The starting design was a 113-residue nanobody modelled against a mostly helical face of an anti-sigma factor antagonist from an unclassified Streptomyces. All structures and binding outcomes here were predicted from computed complexes, and none was measured.

Target sequence: MAKKETKGTDQAVQAGLLSVVTTVDAGIRVVSPTGEIDQQTSEPLRQALDATAPPGPRVVADMSGVSFMDSTGINILIAAHRDLAEAGGWLRLAAPTGPVLHTIRLVGIDTVIDCHDTLRQALNT

Starting design: DVQLVESGGGLVQPGGSLRLSCAASESISHLYIYAWYRQGPGEQRELVAVILPDDIQTYADSVKGRFTISRDNAKNMVYLLMSNLRPEDTAVYYCNRIFDNPWGQGTQVTVSS

This is the structural model for those sequences.
Amino acid sequence: MAKKETKGTDQAVQAGLLSVVTTVDAGIRVVSPTGEIDQQTSEPLRQALDATAPPGPRVVADMSGVSFMDSTGINILIAAHRDLAEAGGWLRLAAPTGPVLHTIRLVGIDTVIDCHDTLRQALNT
Amino acid sequence: DVQLVESGGGLVQPGGSLRLSCAASESISHLYIYAWYRQGPGEQRELVAVILPDDIQTYADSVKGRFTISRDNAKNMVYLLMSNLRPEDTAVYYCNRIFDNPWGQGTQVTVSS
Repeated sequence: MAKKETKGTDQAVQAGLLSVVTTVDAGIRVVSPTGEIDQQTSEPLRQALDATAPPGPRVVADMSGVSFMDSTGINILIAAHRDLAEAGGWLRLAAPTGPVLHTIRLVGIDTVIDCHDTLRQALNT
Repeated sequence: DVQLVESGGGLVQPGGSLRLSCAASESISHLYIYAWYRQGPGEQRELVAVILPDDIQTYADSVKGRFTISRDNAKNMVYLLMSNLRPEDTAVYYCNRIFDNPWGQGTQVTVSS
């Protein structure tokens, strides 16, 4: 009889996944979420955008991997923009696509937070 | 979903003012994004004003400087103060939450020449 490895299914699977990778480019923190941003998934993004995190308060959020963002995500970006500016830095958005880009333009986030078509543009501004 | 009921429309002369009201069936929250839209005769519905988290406001170019969006979370109300109205502002005005919410009946604004 073959042994079946039974994984403990401890918790309900929630809709939407978010992973967040943080790298550094010439003293700029590059925060790269992948997946959906909503109330249940957003905490890793909020933490990665923290104005006190190393190496400093200059941050690019690479939005190219974000497939969906609701009002929670927008609130996080607006709060980070404010907090980073107060810390002497800035927040820039790079490469939003699809529904996320539509939302950014529709609600006017791009008039509040600098948005760039590519990550390289956001880093070289 | 939230039910949104628009009111306060009417007939006004050019250069006049109106305040539109939007009553929500549930608590409005700083976490949600509310907006006013309008649809003129034979036109597609267009966004005219948005209230974002932290009460940041954005406006379509055609209304900037003349319209003001606001909200009162304690009263579950969103407002649009329209001033210096023009005939081209004539439309049915709708309030809505940005992400996937049904439309209300709207409120008619008519700016008579």

Residues are numbered sequentially along each chain, not by an antibody scheme. The binder's CDR2 supplied much of the interface. Its Val50, Leu52 and Ile56 covered a hydrophobic patch formed by target Ile78, Val107 and Val112, while its Pro53 rested on target Asn75. Binder Asp54 formed a salt bridge with target Arg82, and binder Thr58 hydrogen-bonded to the backbone of target Val107.

In CDR1, Leu31 made a backbone hydrogen bond to target Ser71, and Ile33 lay against target Ser71 and Ile74. In CDR3, Ile98 met target Val107, and Phe99 spread across target Met69, Asp70, Ser71, Ile74 and Thr103. Framework Leu47 touched target Leu106. Each candidate was compared with its parent, the best design at that point.

Introducing I56E and T58S into the binder sharply decreased its predicted affinity for the target. In the parent, Ile56 had covered target Ile78 and Val112, and Thr58 had sat against target Val107 and Gly108. The candidate could not be placed reliably. A carboxylate on a hydrophobic patch would be costly to desolvate, and serine lacks threonine's methyl group, so either change could have contributed.

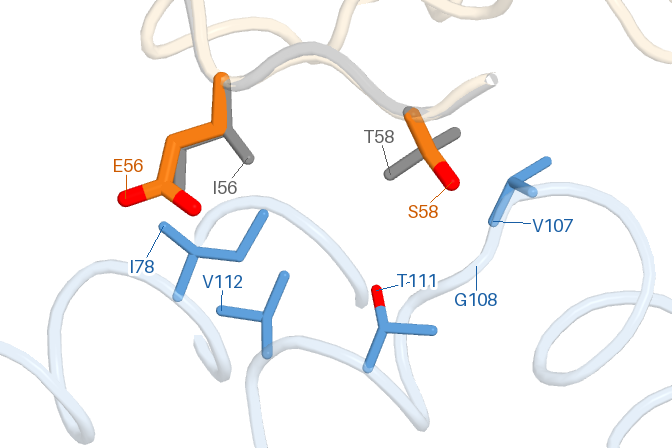
I56E and T58S near target Ile78, Val107, Gly108 and Val112, with old side chains gray, new ones orange and target residues blue. These views use one predicted model apiece and draw its polar contacts as dashes; the text follows the consensus of the predictions, so the two can differ.

With Y32I and I98Q, affinity was expected to decrease. Binder Tyr32 had only grazed target Ser71, and Ile32 made no lasting contact. Binder Gln98 lay against target Ser71, whereas Ile98 had met target Val107. CDR2 also lost some packing on target Ile78 and Val107. New contacts, including binder Phe99 on target Val107, apparently did not make up for the thinner hydrophobic coverage.

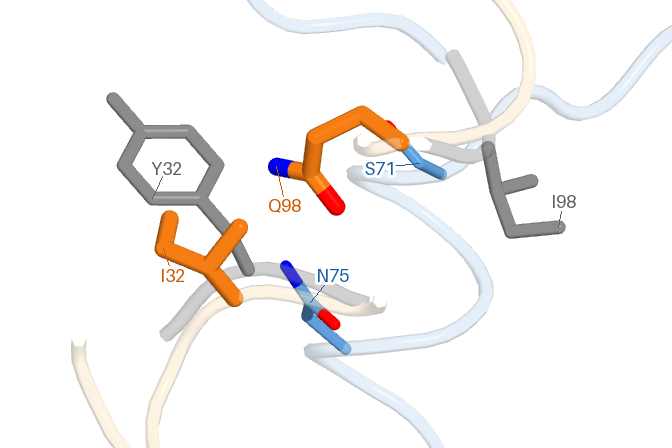
Y32I and I98Q with target Ser71 and Asn75.

T58S alone versus the parent: predicted far worse. Binder Thr58 had combined a hydrogen bond to the target Val107 backbone with packing on target Gly108, and with serine no dependable binding mode emerged. Since the hydroxyl was retained, the missing methyl probably mattered, either by filling space or by holding the hydroxyl in a useful orientation.

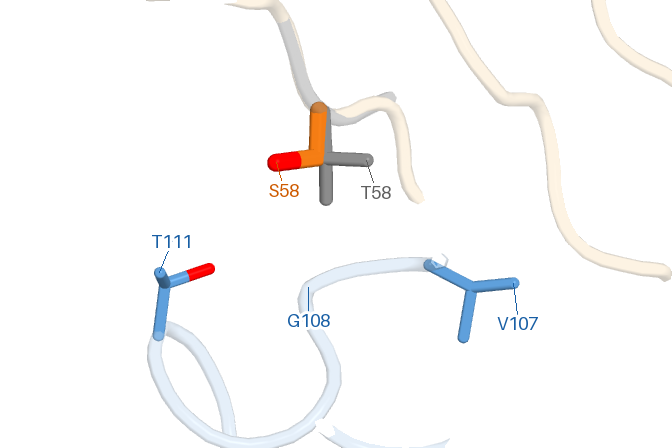
T58S beside target Val107, Gly108 and Thr111.

Introducing V50G, P53K, I98V and F99P together greatly lowered the computed affinity. Binder Val50 and Ile98 had both touched target Val107, Pro53 had met the target's Asn75, and Phe99 had covered the surface around the target's Ile74 and Thr103. The new complex was too uncertain to read. Stripping away so much nonpolar surface was a plausible cause, though no single change could be blamed.

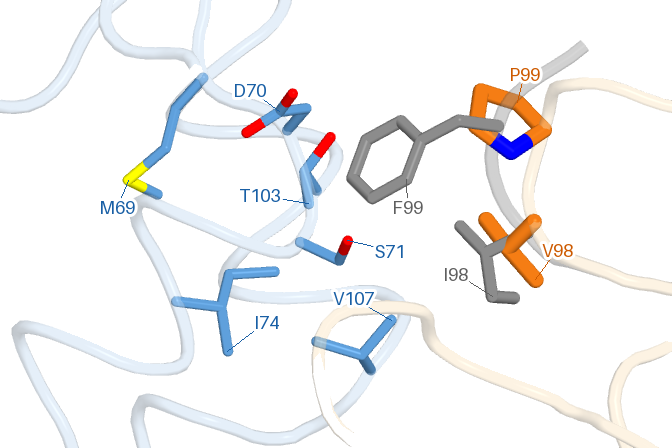
F99P and I98V with target Met69, Ser71, Ile74, Thr103 and Val107.

With P53M, affinity was predicted to increase. Binder Pro53 had touched only target Asn75, while Met53 kept that contact and extended to target Ala79, one helical turn along. The longer, flexible side chain seemed to suit this shallow stretch of helix. Binder Leu31 also gained a backbone hydrogen bond to target Asn75, although CDR2 gave up some packing on target Ile78 and Val107. This candidate became the parent.

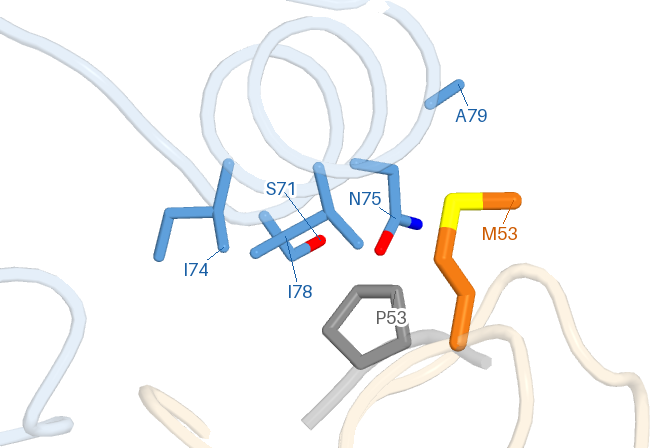
P53M with target Ile74, Asn75, Ile78 and Ala79.

L52F versus the new parent: predicted far worse. Binder Leu52 had been in light contact with target Ile74, Ile78, Val107 and Ile109. A larger hydrophobic group might have filled that space, but the model found no convincing placement for the candidate. The ring may have been hard to accommodate in the loop as it then stood, though the contacts did not show why.

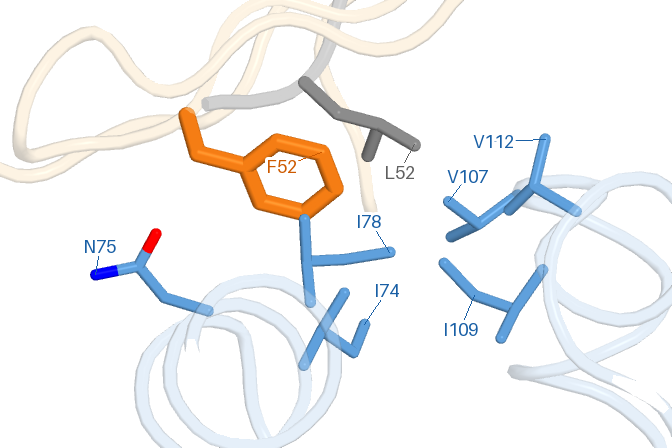
L52F among target Ile74, Ile78, Val107 and Ile109.

Putting L31D into the binder strongly reduced its modelled affinity. The backbone hydrogen bond from this position moved from target Asn75 to Ser71. Farther away, binder Leu47, Ile56 and Thr58 lost their packing on target Leu106, Val112 and Gly108, respectively, while contacts with target Ile78 and Val107 returned. The cost may have come from this reseating of the interface more than from the aspartate's own surroundings.

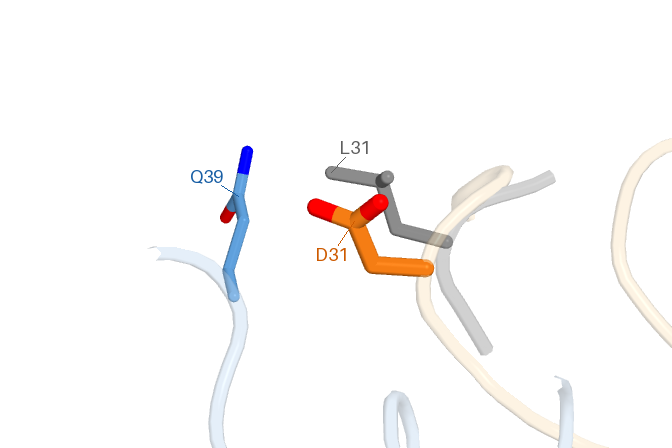
L31D with target Gln39.

For V50A with I56L, the expectation was a steep fall in affinity. In the parent, Val50 had brushed target Val107, and Ile56 had rested on target Val112. The candidate had no well-defined position on the target. Both changes kept hydrophobic character but removed a beta-branched side chain, which suggested that shape mattered at one or both sites.

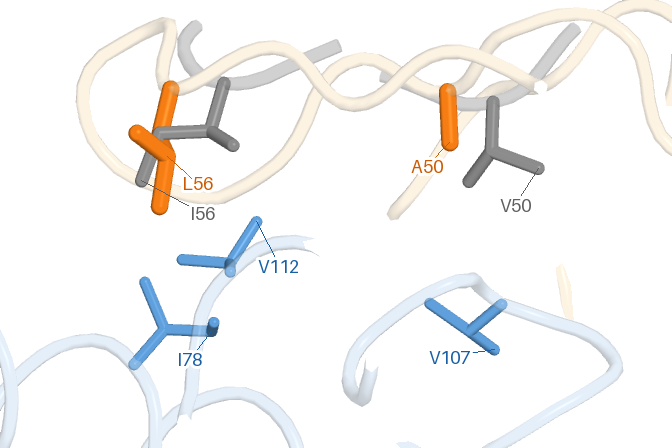
V50A and I56L near target Ile78, Val107 and Val112.

L31M against the parent: computed to be much worse. Binder Leu31 had hydrogen-bonded to target Asn75 through its backbone, which methionine could in principle also do. Even so, no trustworthy complex was obtained, and the parent's contacts did not explain the size of the loss.

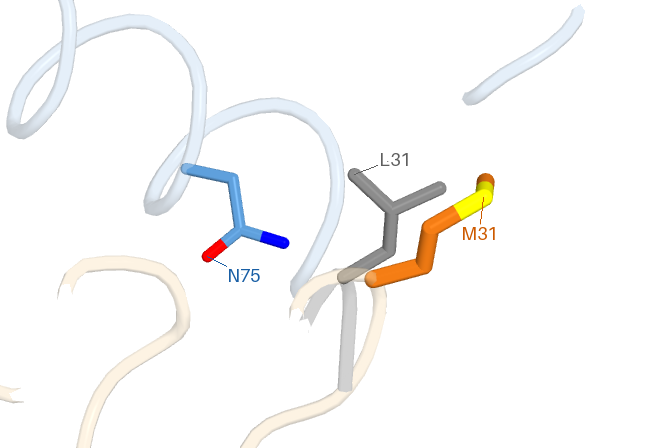
L31M beside target Asn75.

Introducing T58L and I98Q cut the predicted affinity severely. Leucine at binder position 58 had no hydroxyl to offer the backbone of target Val107, and glutamine put a polar amide where binder Ile98 had lightly touched the same valine. The binding mode was left unresolved. Given the earlier T58S result, losing the threonine was the likelier cause, but this pair did not isolate it.

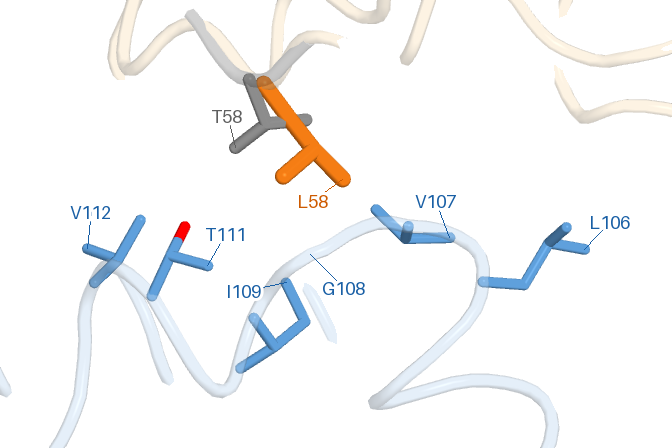
T58L with target Leu106, Val107, Gly108 and Thr111.

With L31M and M53S, affinity was expected to drop a long way. Binder Met31 held no stable contact, and Ser53 only skimmed target Asn75, where Met53 had covered both Asn75 and Ala79. The binder shifted, its Leu47 sliding from target Leu106 to Gly108 and its Thr58 losing the hydrogen bond to target Val107. Loosening the hold on target Asn75 may have allowed the slip, although L31M had already fared badly alone.

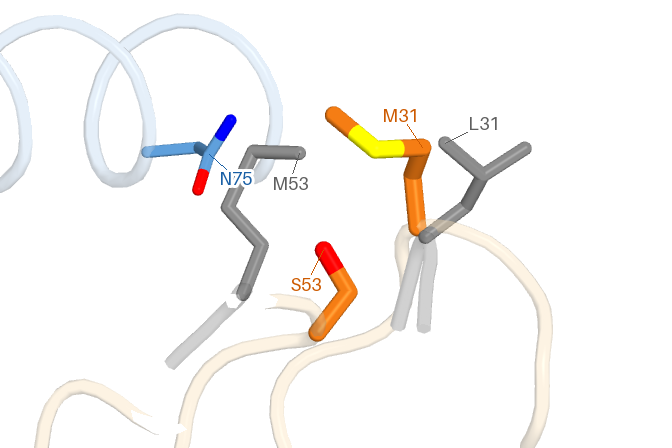
L31M and M53S around target Asn75.

L31W, L52N, I56V and T58S versus the parent: predicted far worse. The binder settled in a different position. Its Trp31 grazed target Gln39 and Ser71, its Asn52 hydrogen-bonded to target Asn75, and its Val56 moved to target Ala79 and Arg82. Binder Ser58 kept only faint contacts, and binder Asp54 lost its salt bridge. Framework Tyr37 now bonded to the target Val107 backbone, but the new polar contacts seemed a poor exchange for the original CDR2 arrangement.

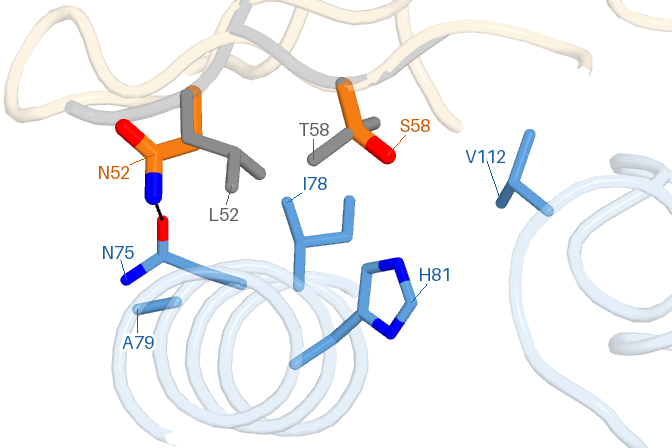
L52N and T58S with target Asn75, Ile78, His81 and Val112.

Introducing S29T and D54F greatly increased the binder's predicted affinity. Binder position 29 made no persistent contact as either serine or threonine. Binder Phe54 gave up the salt bridge to target Arg82 and lay across target Ile78, Ala79 and Arg82. An aromatic ring can cover both nonpolar helix surface and the long arginine side chain, which was probably worth more than an exposed ion pair. The contacts pointed to D54F, though it was not tested alone. Both changes joined P53M in the parent.

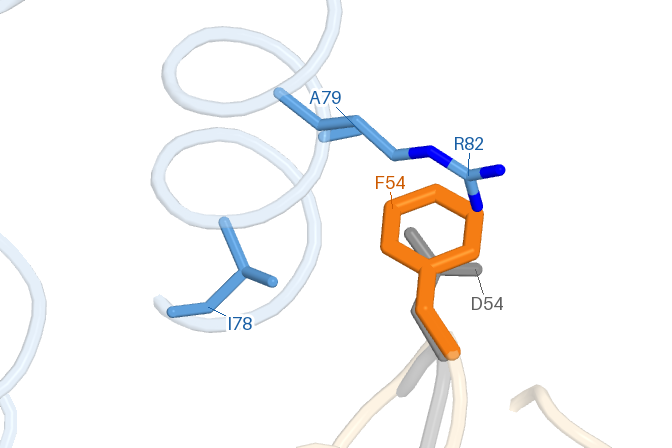
D54F with target Ile78, Ala79 and Arg82.

With T58S in this parent, affinity was predicted to fall sharply. Binder Ser58 hydrogen-bonded to target Thr111, abandoning the Val107 backbone and Gly108, and binder Leu47 came off target Leu106. This supported the idea that threonine's methyl helped direct the hydroxyl, whereas the freer serine could turn to another partner.

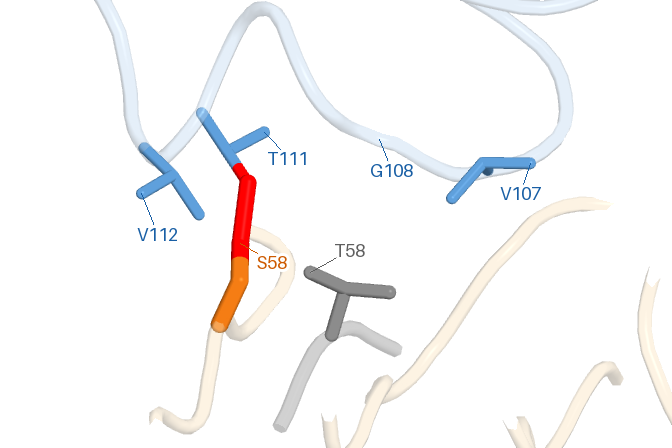
T58S among target Val107, Gly108, Thr111 and Val112.

L52F versus the Phe54-containing parent: predicted about equivalent. Binder Leu52 had packed against target Ile78 and Ile109, and Phe52 added the target's Ile74 and Val107. Binder Leu47 also reached target Val107. The wider contact brought no clear benefit, so the parent was retained. Still, a change that had been very damaging earlier was now tolerated, perhaps because Phe54 steadied the loop on the target.

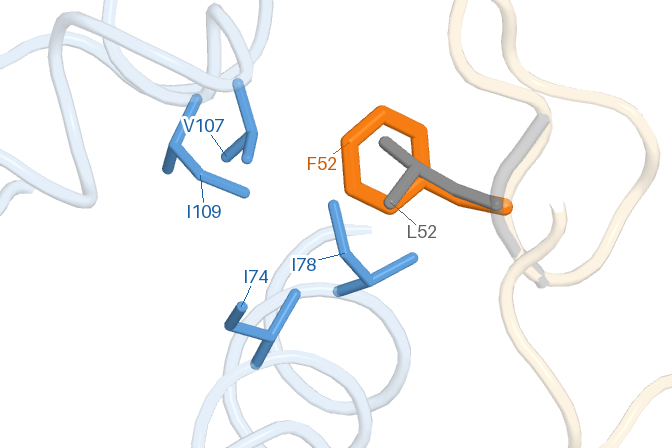
L52F with target Ile74, Ile78, Val107 and Ile109.

Adding T58S and F99Y to the binder lowered its computed affinity by a wide margin. In the parent, Thr58 had bonded to the target Val107 backbone, and Phe99 had lain on target Ile74 and Thr103. No credible placement was found for the candidate. T58S alone had been enough for a large loss, so little could be learned about the tyrosine's added hydroxyl.

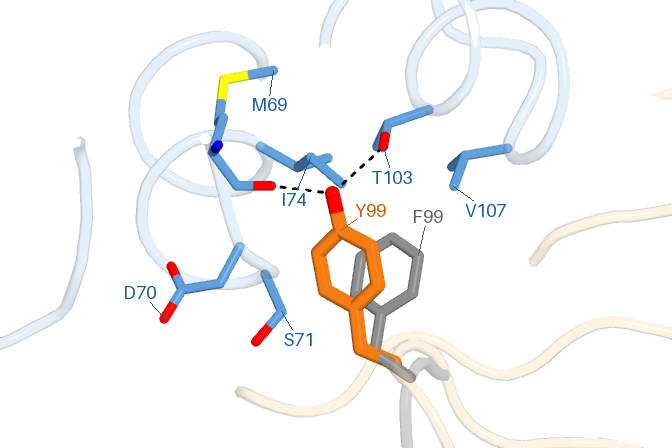
F99Y near target Met69, Ile74, Thr103 and Val107.

In the case of I33Y with F99W, a large decrease in affinity was expected. Binder Ile33 and Phe99 had both leaned on target Ile74, with the former also touching target Ser71 and the latter target Thr103. The model could not settle on a complex. Enlarging two side chains that converged on the same spot may have crowded it and kept the loops from seating.

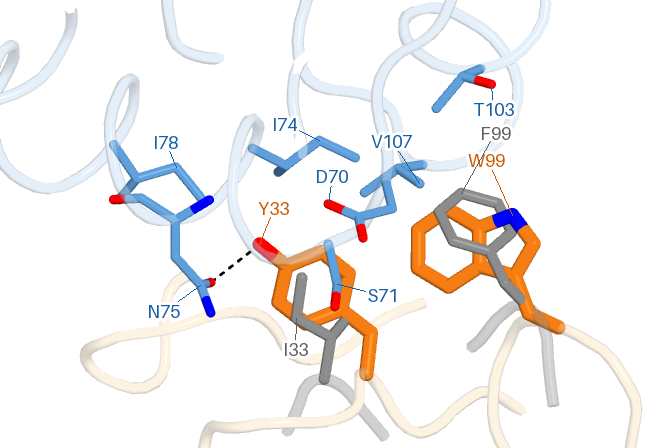
I33Y and F99W around target Ser71, Ile74, Asn75 and Thr103.

L31D, Y32D, Y34M and L52F versus the parent: predicted better. Binder Asp31 kept the backbone hydrogen bond to target Asn75, while binder positions 32 and 34 had no regular target contact before or after. Binder Phe52 again spanned target Ile74, Ile78, Val107 and Ile109, and binder Leu47 gained target Val107. Because L52F alone had been neutral in this parent, the gain presumably needed one or more of the CDR1 changes, for reasons the contacts did not reveal. All four were kept, including L31D, which had done badly alone in an earlier parent.

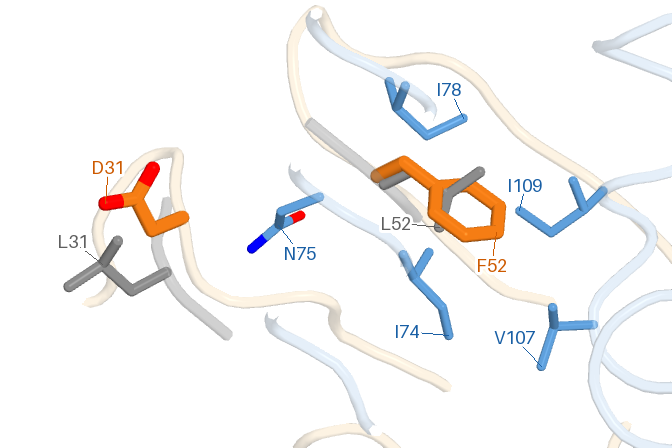
L31D and L52F with target Ile74, Asn75, Ile78, Val107 and Ile109.

That candidate was the best overall, with a confidently modelled interface and predicted binding far better than that of the starting design. It carried S29T, L31D, Y32D, Y34M, L52F, P53M and D54F.

Final design: DVQLVESGGGLVQPGGSLRLSCAASESITHDDIMAWYRQGPGEQRELVAVIFMFDIQTYADSVKGRFTISRDNAKNMVYLLMSNLRPEDTAVYYCNRIFDNPWGQGTQVTVSS

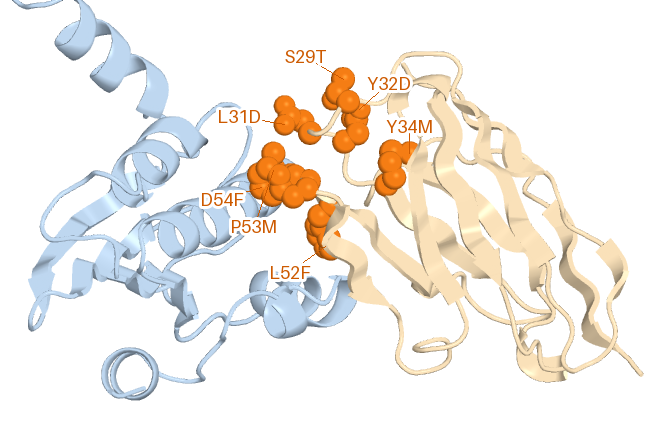
The whole final complex, with the target pale blue, the binder pale orange and side chains that differ from the start as orange spheres.

Taken together, the predictions favored a binder that covered the target's hydrophobic surface at Ile74, Ile78, Val107, Ile109 and Val112, chiefly through CDR2. They preferred methionine at binder position 53, against target Asn75, and the largest gain came with phenylalanine at binder position 54, over target Ile78, Ala79 and Arg82. Binder position 52 suited leucine, with phenylalanine accepted only once S29T and D54F were present. The clearest requirement was binder Thr58, bonded to the target Val107 backbone, as every candidate that replaced it was predicted far worse.

Around that core, the favored designs kept a backbone hydrogen bond from binder position 31 to target Asn75, along with the binder's nonpolar Ile33, Leu47, Val50, Ile56, Ile98 and Phe99. Evidence for those side chains was less direct, since Leu47 was never varied and the others changed only in combinations. The predictions argued against putting polar or charged groups at binder positions 56 and 98, stripping down the hydrophobic contacts, or enlarging positions 33 and 99 together. Changes at binder positions 31 and 52 depended on the surrounding sequence and were best judged afresh in each parent.